The target is the PTS system lactose/cellobiose-specific IIB subunit.

Target sequence: MIKNKKKEVIIMIKVLAVCGSGMGTSMIMKLKVGKVLQKLGVQADVNSCSLGEAKSGLANYDLVIASTHIAPELKGGPNTKIVGLLNLLDEKELESKLTEAGIA

Starting nanobody, numbered sequentially along its chain: QLQLVESGGGLVQAGGSLRLSCTASGSTYDMGWFRQGPGKEREFVAYIDGSDGDTYYADSVKGRFTISRDNAKNTLYLQMNSLKSEDTAVYYCAALGVPDGDPYLVWGKGTRVTVSS

The predicted pose of the binder on its target:
């Protein structure tokens, strides 16, 4: 439930980080995505998965983050934003792309 | 081709200490340690962010383990203090390679740590 407070707008969004590599990469991306979202003041439930696992269920997420190579293969729901990054390790690129997408 | 070589594993009594090392053959971004205990899946232990050097730890090792990195030697360390039997595992060094789109994780072959009571 979204609360509209002046000091803290609590908007809990469901976020998925999708990586083309194995589980270890997904965990690191979960940490990096969480760090950037926290810096931007966004409360989020961040999960991660491999591309194979991302073939279904994306409609349950508000935001999906993937590389520009993977993002075109993903299909979300009508309210799902899919953000592609050239470099998933680049926190400044992530911040910029989230701002462009209206997340922060 | 990026390669990672771990060392420093061994047998140690509970309460003891070990220091693991991992030497990378080339440039890396993020580096970290993972472990796989008997009958368990591989789990996160500790990680250094390549962009700002921030460190992160699994709750189970916070305050006991310290991750550090010597960039001049391309070497990652894990200082493990106050070891418990639950820390028994094969410890894997991991590094995110230089990105060209999708980052990829390179794994070492692992070094075994056995903590006896």
């Amino acid at each position: 439930m979204i609360k509209n407070k002046k000091k803290e707008v609590i908007i809990m969004i469901k976020v998925l980080a999708v990586c083309g590599s194995g589980m270890g990469t997904s965990m690191i991306m979960k940490l990096k995505v969480g760090k950037v979202l926290q810096k931007l003041g966004v409360q989020a439930d961040v999960n991660s998965c491999s591309l194979g696992e991302a073939k279904s269920g994306l409609a349950n997420y508000d935001l999906v983050i993937a590389s520009t190579h993977i993002a075109p293969e993903l299909k979300g729901g009508p309210n799902t934003k899919i953000v592609g990054l050239l470099n998933l390790l680049d926190e400044k690129e992530l911040e910029s792309k989230l701002t462009e997408a209206g997340i922060a | 081709q990026l390669q990672l070589v771990e060392s420093g594993g061994g047998l140690v009594q509970a309460g003891g200490s070990l220091r693991l090392s991992c030497t990378a053959s080339g440039s890396t971004y993020d580096m970290g340690w993972f472990r796989q205990g008997p009958g368990k899946e591989r789990e996160f232990v500790a990680y250094i962010d390549g962009s700002d050097g921030d460190t992160y730890y699994a709750d189970s090792v916070k305050g006991r383990f310290t991750i550090s990195r010597d960039n001049a030697k391309n070497t990652l360390y894990l200082q493990m203090n106050s070891l418990k039997s639950e820390d028994t595992a094969v410890y894997y060094c991991a590094a995110l390679g230089v990105p060209d789109g999708d980052p990829y994780l390179v794994w070492g072959k692992g070094t075994r740590v056995t903590v006896s009571s």

All structures and binding effects described here are computed, not measured.

What happens if the binder's tyrosine 47 goes to asparagine and tyrosine 104 to serine, when the start has no reliable pose from which to read contacts? The variant ranks better, and both mutations are kept. Asn47 rests against target Ile28 and Leu31, while Ser104 grazes target Ser21 and Thr25. A smaller residue at 47 may fit better against that helix, though neither mutation is tested alone.

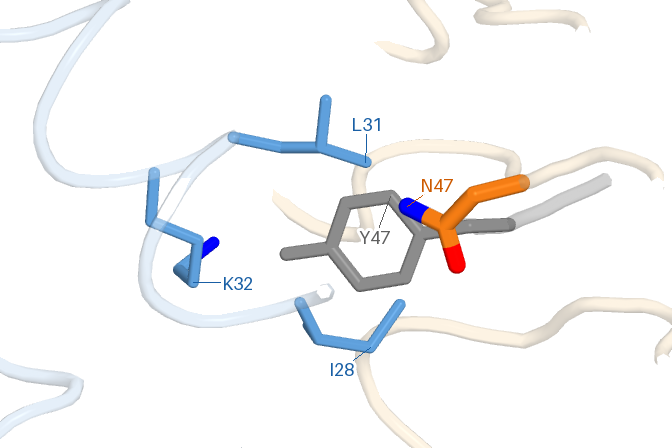
Tyrosine 47 to asparagine near target Ile28, Leu31 and Lys32, with the old side chain gray, the new one orange and target residues blue. The close-ups each come from a single predicted structure, whose polar contacts are dashed; the text counts only contacts that most of the models share.

Binder Asp52 forms a salt bridge with target Lys35, and binder Asp102 hydrogen-bonds to target Ser67 and lies against Ile70. How do aspartate 52 to lysine and aspartate 102 to asparagine fare? The predicted effect is negative, and no reliable pose emerges. Lysine facing lysine probably brings repulsion, and the neutral amide may accept the serine's hydrogen bond less well.

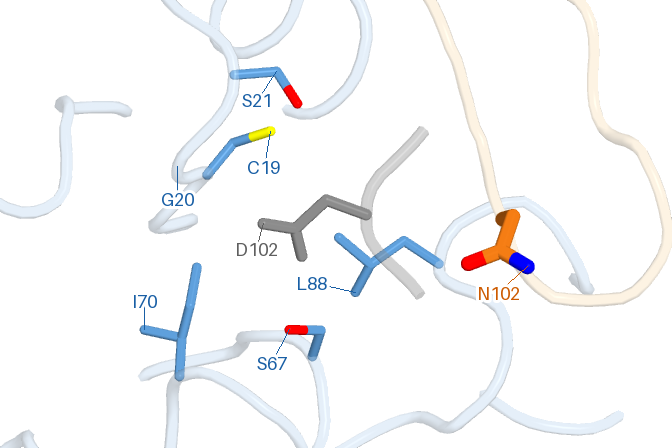
Aspartate 102 to asparagine, overlaid on the earlier pose, near target Ser67 and Ile70.

What about proline 99 to aspartate, at a position without lasting target contact, plus serine 104 to tyrosine, beside target Ser21 and Thr25? This ranks far better and becomes the best design so far. Asp99 makes no lasting contact either, and Tyr104 only brushes target Thr25. Between them, however, binder Asp100 gains packing and a hydrogen bond with target His69, and binder Gly101 pairs its backbone with that of target Leu88. The benefit may lie in the loop's shape.

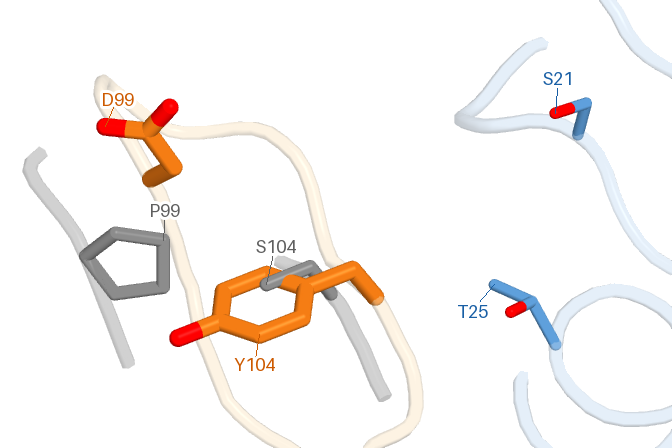
Serine 104 to tyrosine and proline 99 to aspartate, with target Ser21 and Thr25.

Binder Tyr29 hydrogen-bonds to target Asn87 and leans on Leu89, while binder Asp102 bonds to target Ser67. What follows from tyrosine 29 to phenylalanine and aspartate 102 to glycine? The variant is far inferior by the score and cannot be placed with confidence. Both mutations remove hydrogen-bonding groups, so either loss could be responsible.

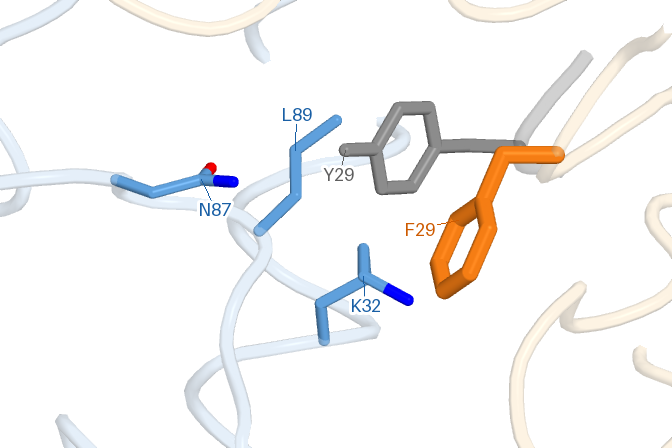
Tyrosine 29 to phenylalanine, overlaid on the earlier pose, near target Asn87 and Leu89.

Binder Asp52 pairs with target Lys35 but also sits near the like-charged Glu91, and binder Leu105 covers target Gly24 and Thr25. Do aspartate 52 to glycine and leucine 105 to glutamine help or hurt? The pair ranks worse. Gln105 hydrogen-bonds to the backbone of those same target residues, but Gly52 loses contact, and binder Asp49 loses its salt bridges to target Lys32 and Lys35. The new bonds apparently do not repay the lost charge pairing.

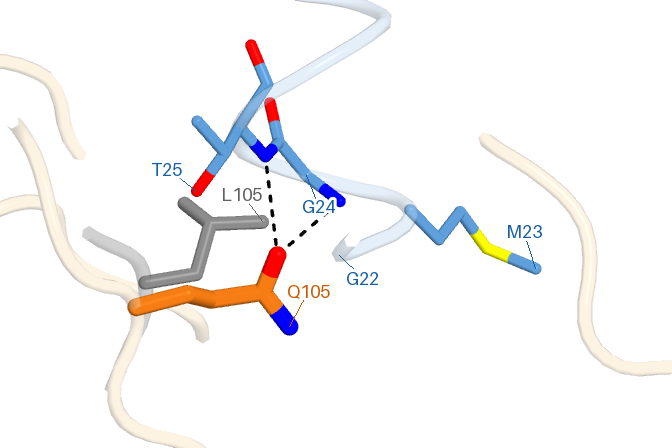
Leucine 105 to glutamine beside target Gly24 and Thr25.

Suppose we change leucine 96 to isoleucine, against target Ile28 and Leu89, and aspartate 100 to glutamine, at the hydrogen bond to target His69. What then? The predicted effect is strongly negative, with no dependable pose. Isoleucine branches closer to the backbone and might disturb the base of the loop, but its effect cannot be separated from the glutamine's.

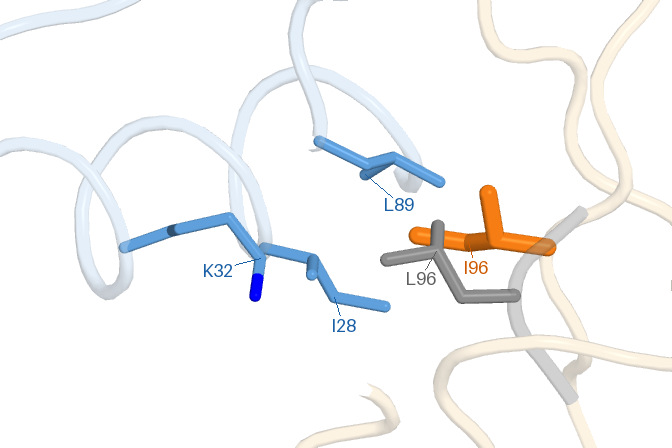
Leucine 96 to isoleucine among target Ile28, Lys32 and Leu89.

Binder Asp30 and Asn47 both touch target Ile28, and Asp30 also forms a salt bridge with target Lys32. Where do aspartate 30 to tyrosine and asparagine 47 to tyrosine take us? The variant ranks far worse, and its placement is uncertain. The rings may crowd the target helix while depriving its lysine of a partner.

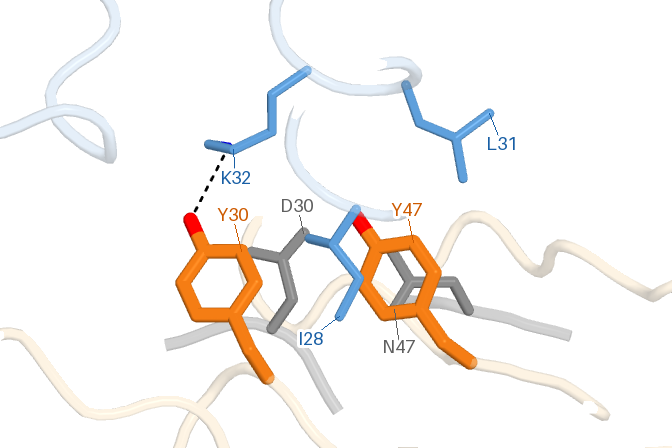
Aspartate 30 to tyrosine and asparagine 47 to tyrosine, with target Ile28, Leu31 and Lys32.

Binder Asp49 bridges target Lys32 and Lys35, near Glu91, and binder Pro103 nestles among target Cys19, Thr25, Met29, Leu88 and Leu89. What would you expect of aspartate 49 to methionine and proline 103 to arginine? By the score this is far inferior, and no trustworthy pose remains. Plausible causes are the lost salt bridges and a long, charged side chain in a largely nonpolar pocket.

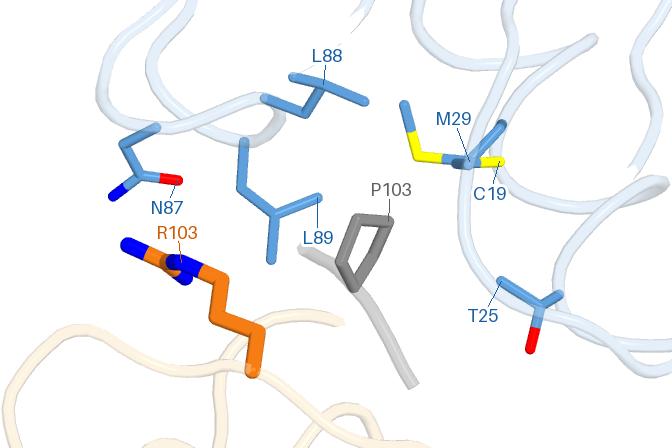
Proline 103 to arginine, overlaid on the earlier pose, among target Cys19, Thr25, Met29, Leu88 and Leu89.

How about serine 51 to aspartate, leucine 96 to histidine and leucine 105 to asparagine? The serine skims target Glu91, Leu96 contacts target Ile28 and Leu89, and Leu105 covers target Gly24 and Thr25. The predicted effect is negative. In a shifted pose, His96 hydrogen-bonds to target Asn87, Asn105 loses contact, and Asp51 approaches target Asp90. Repulsion and lost nonpolar packing may outweigh the new bond.

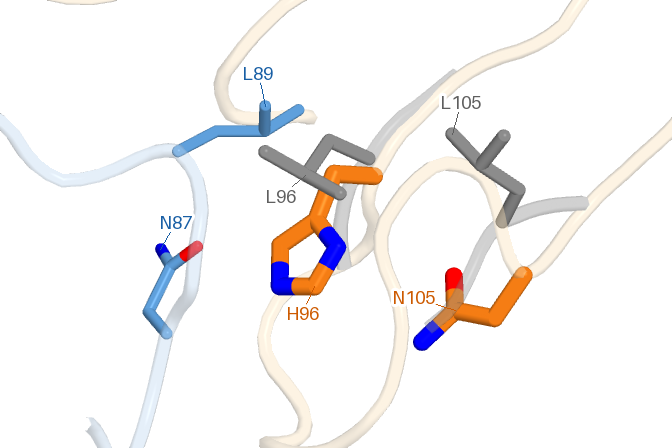
Leucine 96 to histidine and leucine 105 to asparagine, with target Asn87 and Leu89 and the old binder overlaid on the new pose.

Binder Asn47 rests on target Ile28, and binder Tyr104 just reaches target Thr25. What comes of asparagine 47 to glutamine and tyrosine 104 to leucine? The result ranks far worse and has no convincing pose. These modest contacts do not explain so large a drop, although space at 47 may be tight.

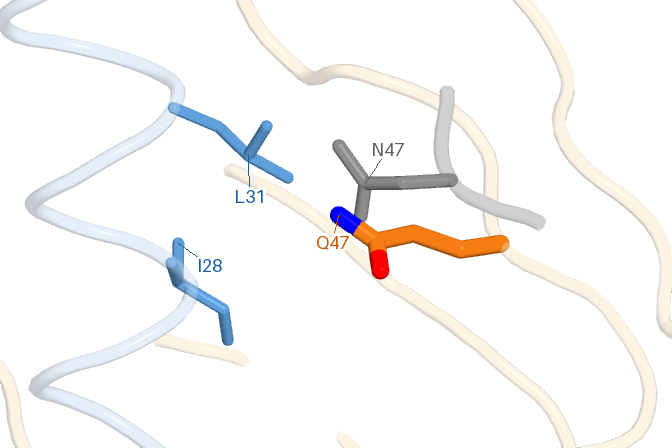
Asparagine 47 to glutamine beside target Ile28 and Leu31.

And if we combine serine 51 to tyrosine, at the edge of target Glu91, with leucine 105 to asparagine, over target Gly24 and Thr25? This variant is inferior by the score. Tyr51 finds target Lys92, but Asn105 again holds no contact, and binder Asp100 loses its hydrogen bond to target His69. A short polar side chain seems a poor substitute for leucine at 105.

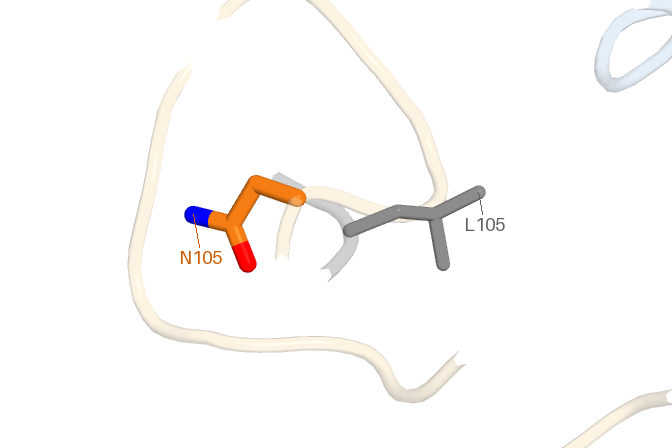
Leucine 105 to asparagine, with the old binder overlaid on the new pose.

Binder Asp30 contacts target Ile28 and Lys32, while binder Gly97 lightly meets target Leu89. What do aspartate 30 to glutamine and glycine 97 to tyrosine do? They have a large negative predicted effect and leave the pose unresolved. Glutamine cannot preserve the salt bridge to the lysine, and the ring at 97 may be hard to accommodate.

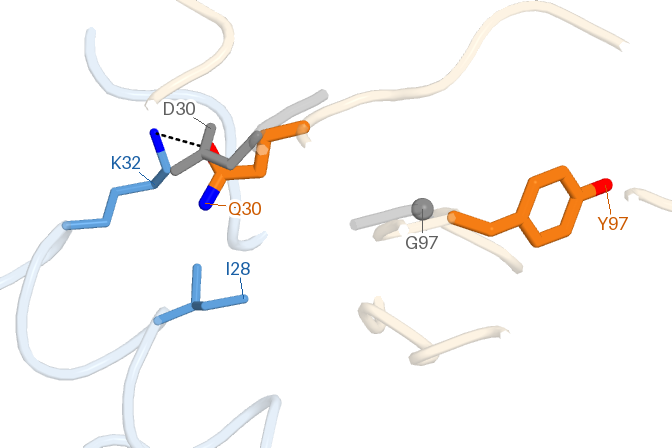
Aspartate 30 to glutamine and glycine 97 to tyrosine, with target Ile28 and Lys32.

Now take aspartate 30 to glycine, tyrosine 56 to aspartate and aspartate 100 to arginine, where the old residues engage target Ile28 and Lys32, Leu31, and His69, respectively. Which way does it go? The variant ranks far worse. Gly30 and Asp56 lose touch with the target, and Arg100 only skims target Ser67, His69 and Leu86. Binder Asp49 also lets go of target Lys35, suggesting a broad loss of fit along the helix.

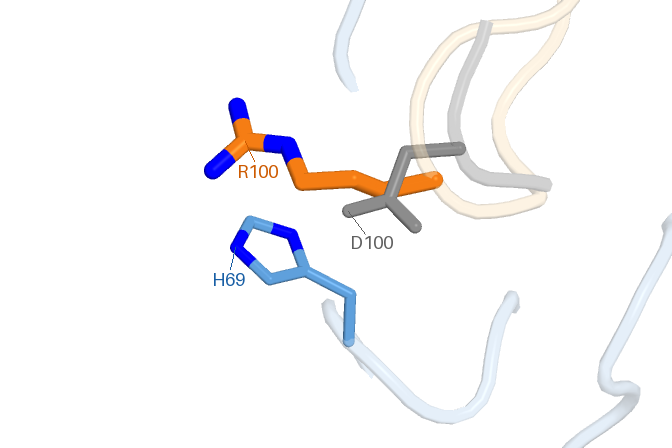
Aspartate 100 to arginine beside target His69.

What should we expect from aspartate 100 to proline, at the bond to target His69, and proline 103 to leucine, in the pocket by target Cys19 and Leu88? The predicted effect is negative. Leu103 keeps most pocket contacts and adds a backbone hydrogen bond with target Ser21, but no longer meets Cys19. Pro100 merely grazes His69, and binder Gly101 loses its backbone bond to Leu88. Moving the proline probably reshapes the loop.

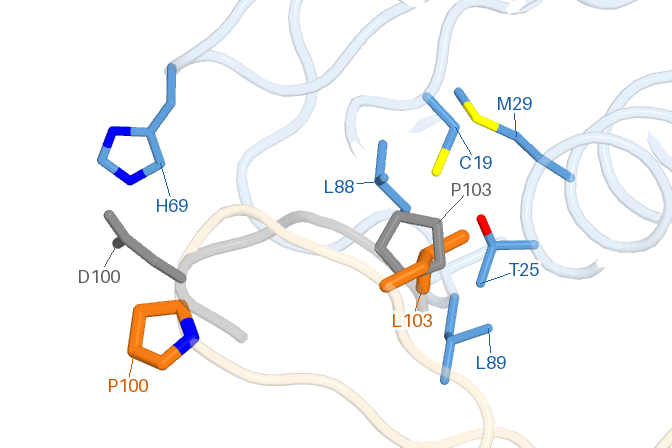
Proline 103 to leucine and aspartate 100 to proline, with target Cys19, Thr25, Met29, His69, Leu88 and Leu89.

How does the binder take aspartate 30 to isoleucine, by target Ile28 and Lys32, together with aspartate 102 to glycine, at the bond to target Ser67? It is far inferior by the score, with no credible pose. Isoleucine might suit a nonpolar neighbor, but giving up both a salt bridge and a hydrogen bond likely costs more.

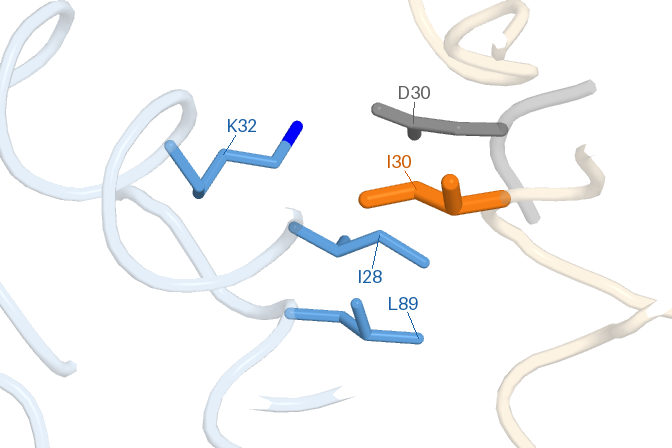
Aspartate 30 to isoleucine near target Ile28, Lys32 and Leu89.

Binder Asp54 forms a salt bridge with target Lys35, binder Gly97 brushes target Leu89, and binder Asp100 bonds to target His69. What follows from aspartate 54 to tryptophan, glycine 97 to leucine and aspartate 100 to leucine? The variant is far superior by the score and becomes the best design so far. Trp54 lies against Lys35, plausibly along its hydrocarbon stem. Leu97 only grazes Leu89, as Leu100 does target Ser67, His69 and Leu86. Both aspartates prove replaceable here, but the new contacts do not fully explain the gain, and no single mutation can be credited.

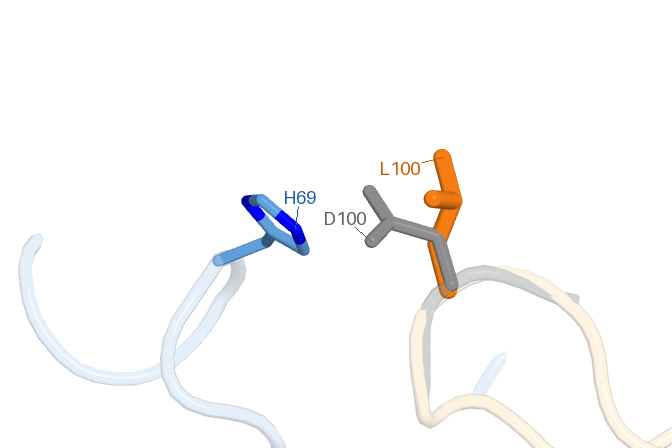
Aspartate 100 to leucine beside target His69.

On this background, how do aspartate 52 to phenylalanine, aspartate 102 to glutamate and tyrosine 104 to arginine fare? Asp52 pairs with target Lys35, Asp102 meets target Ser67 and Ile70, and Tyr104 skims target Thr25. The combination ranks far worse. The pose shifts: Glu102 now pairs with Lys35 and touches target Gln38, Arg104 brushes target Leu31, and Phe52 has no lasting partner. The new salt bridge apparently cannot make up for displacing the loop.

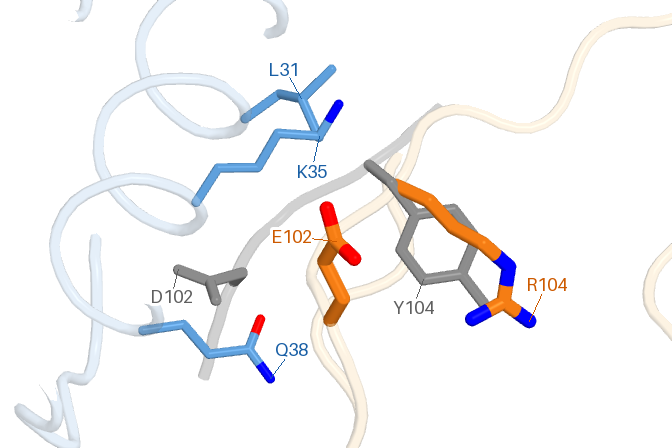
Aspartate 102 to glutamate and tyrosine 104 to arginine, with target Leu31, Lys35 and Gln38 and the old binder overlaid on the new pose.

Binder Asn47 and Tyr56 rest on target Ile28 and Leu31, respectively, and binder Leu100 sits lightly by target His69. What of asparagine 47 to tyrosine, tyrosine 56 to asparagine and leucine 100 to tryptophan? The predicted effect is strongly negative. Tyr47 hydrogen-bonds to target Lys32, Asn56 still meets Leu31, and Trp100 makes a backbone hydrogen bond with His69. Yet binder Tyr29 loses target Asn87 and Leu89, so the added bulk may buy local contacts at the expense of others.

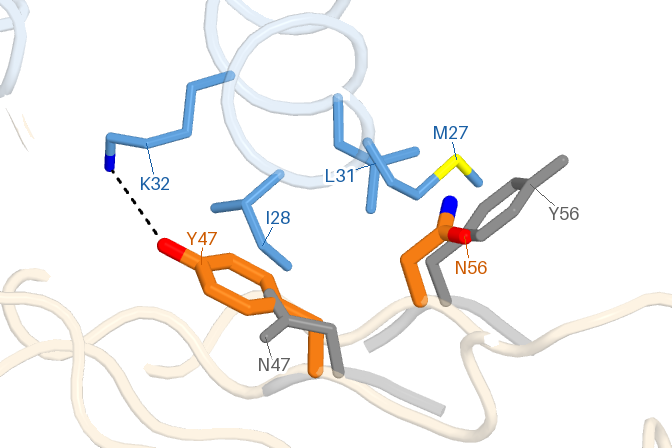
Asparagine 47 to tyrosine and tyrosine 56 to asparagine, with target Met27, Ile28, Leu31 and Lys32.

Binder Ser51 grazes target Lys35 and Glu91, and its neighbor Asp52 pairs with that lysine. Where do serine 51 to arginine and aspartate 52 to phenylalanine lead? The variant ranks far worse. It adopts a different pose, with Arg51 pairing with target Asp45 and both new residues reaching the target's own Asn47. A more positive loop probably suits the original lysine patch poorly.

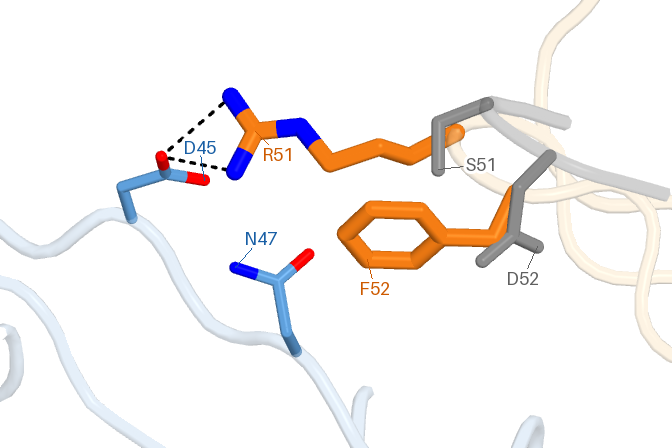
Serine 51 to arginine and aspartate 52 to phenylalanine, with target Asp45 and Asn47 and the old binder overlaid on the new pose.

The best design overall ranks far better than the start and has a confidently predicted interface. It carries tyrosine 47 to asparagine, aspartate 54 to tryptophan, glycine 97 to leucine, proline 99 to aspartate and aspartate 100 to leucine, with tyrosine restored at 104.

Final sequence: QLQLVESGGGLVQAGGSLRLSCTASGSTYDMGWFRQGPGKEREFVANIDGSDGWTYYADSVKGRFTISRDNAKNTLYLQMNSLKSEDTAVYYCAALLVDLGDPYLVWGKGTRVTVSS

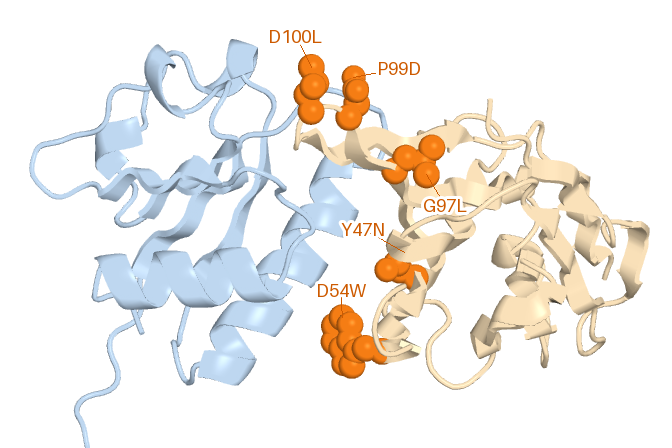
The final complex, with the target pale blue, the binder pale orange and side chains that differ from the start as orange spheres.

So what does this target want? Since the mutations came in groups, lessons about single positions are inferences. The predictions favor aspartates at binder positions 30, 49 and 52, facing target Lys32 and Lys35, with tryptophan accepted at 54. Beside them, binder Phe34, Phe44, a compact Asn47 and Tyr56 cover the helix's nonpolar face around target Ile28 and Leu31.

In the binder's long loop, they favor Pro103 in the mostly nonpolar pocket, Asp102 bonded to target Ser67, the Gly101 backbone paired with target Leu88, and leucines at 96 and 105 against target Leu89 and Thr25, respectively. Nearby, binder Tyr29 supplies a hydrogen bond to target Asn87, and positions 97 and 100 both accept leucine. The predictions argue against removing the acids at 30, 49, 52 or 102, enlarging residue 47, making 105 polar, or placing positive charge by the target's lysines or in the proline's pocket.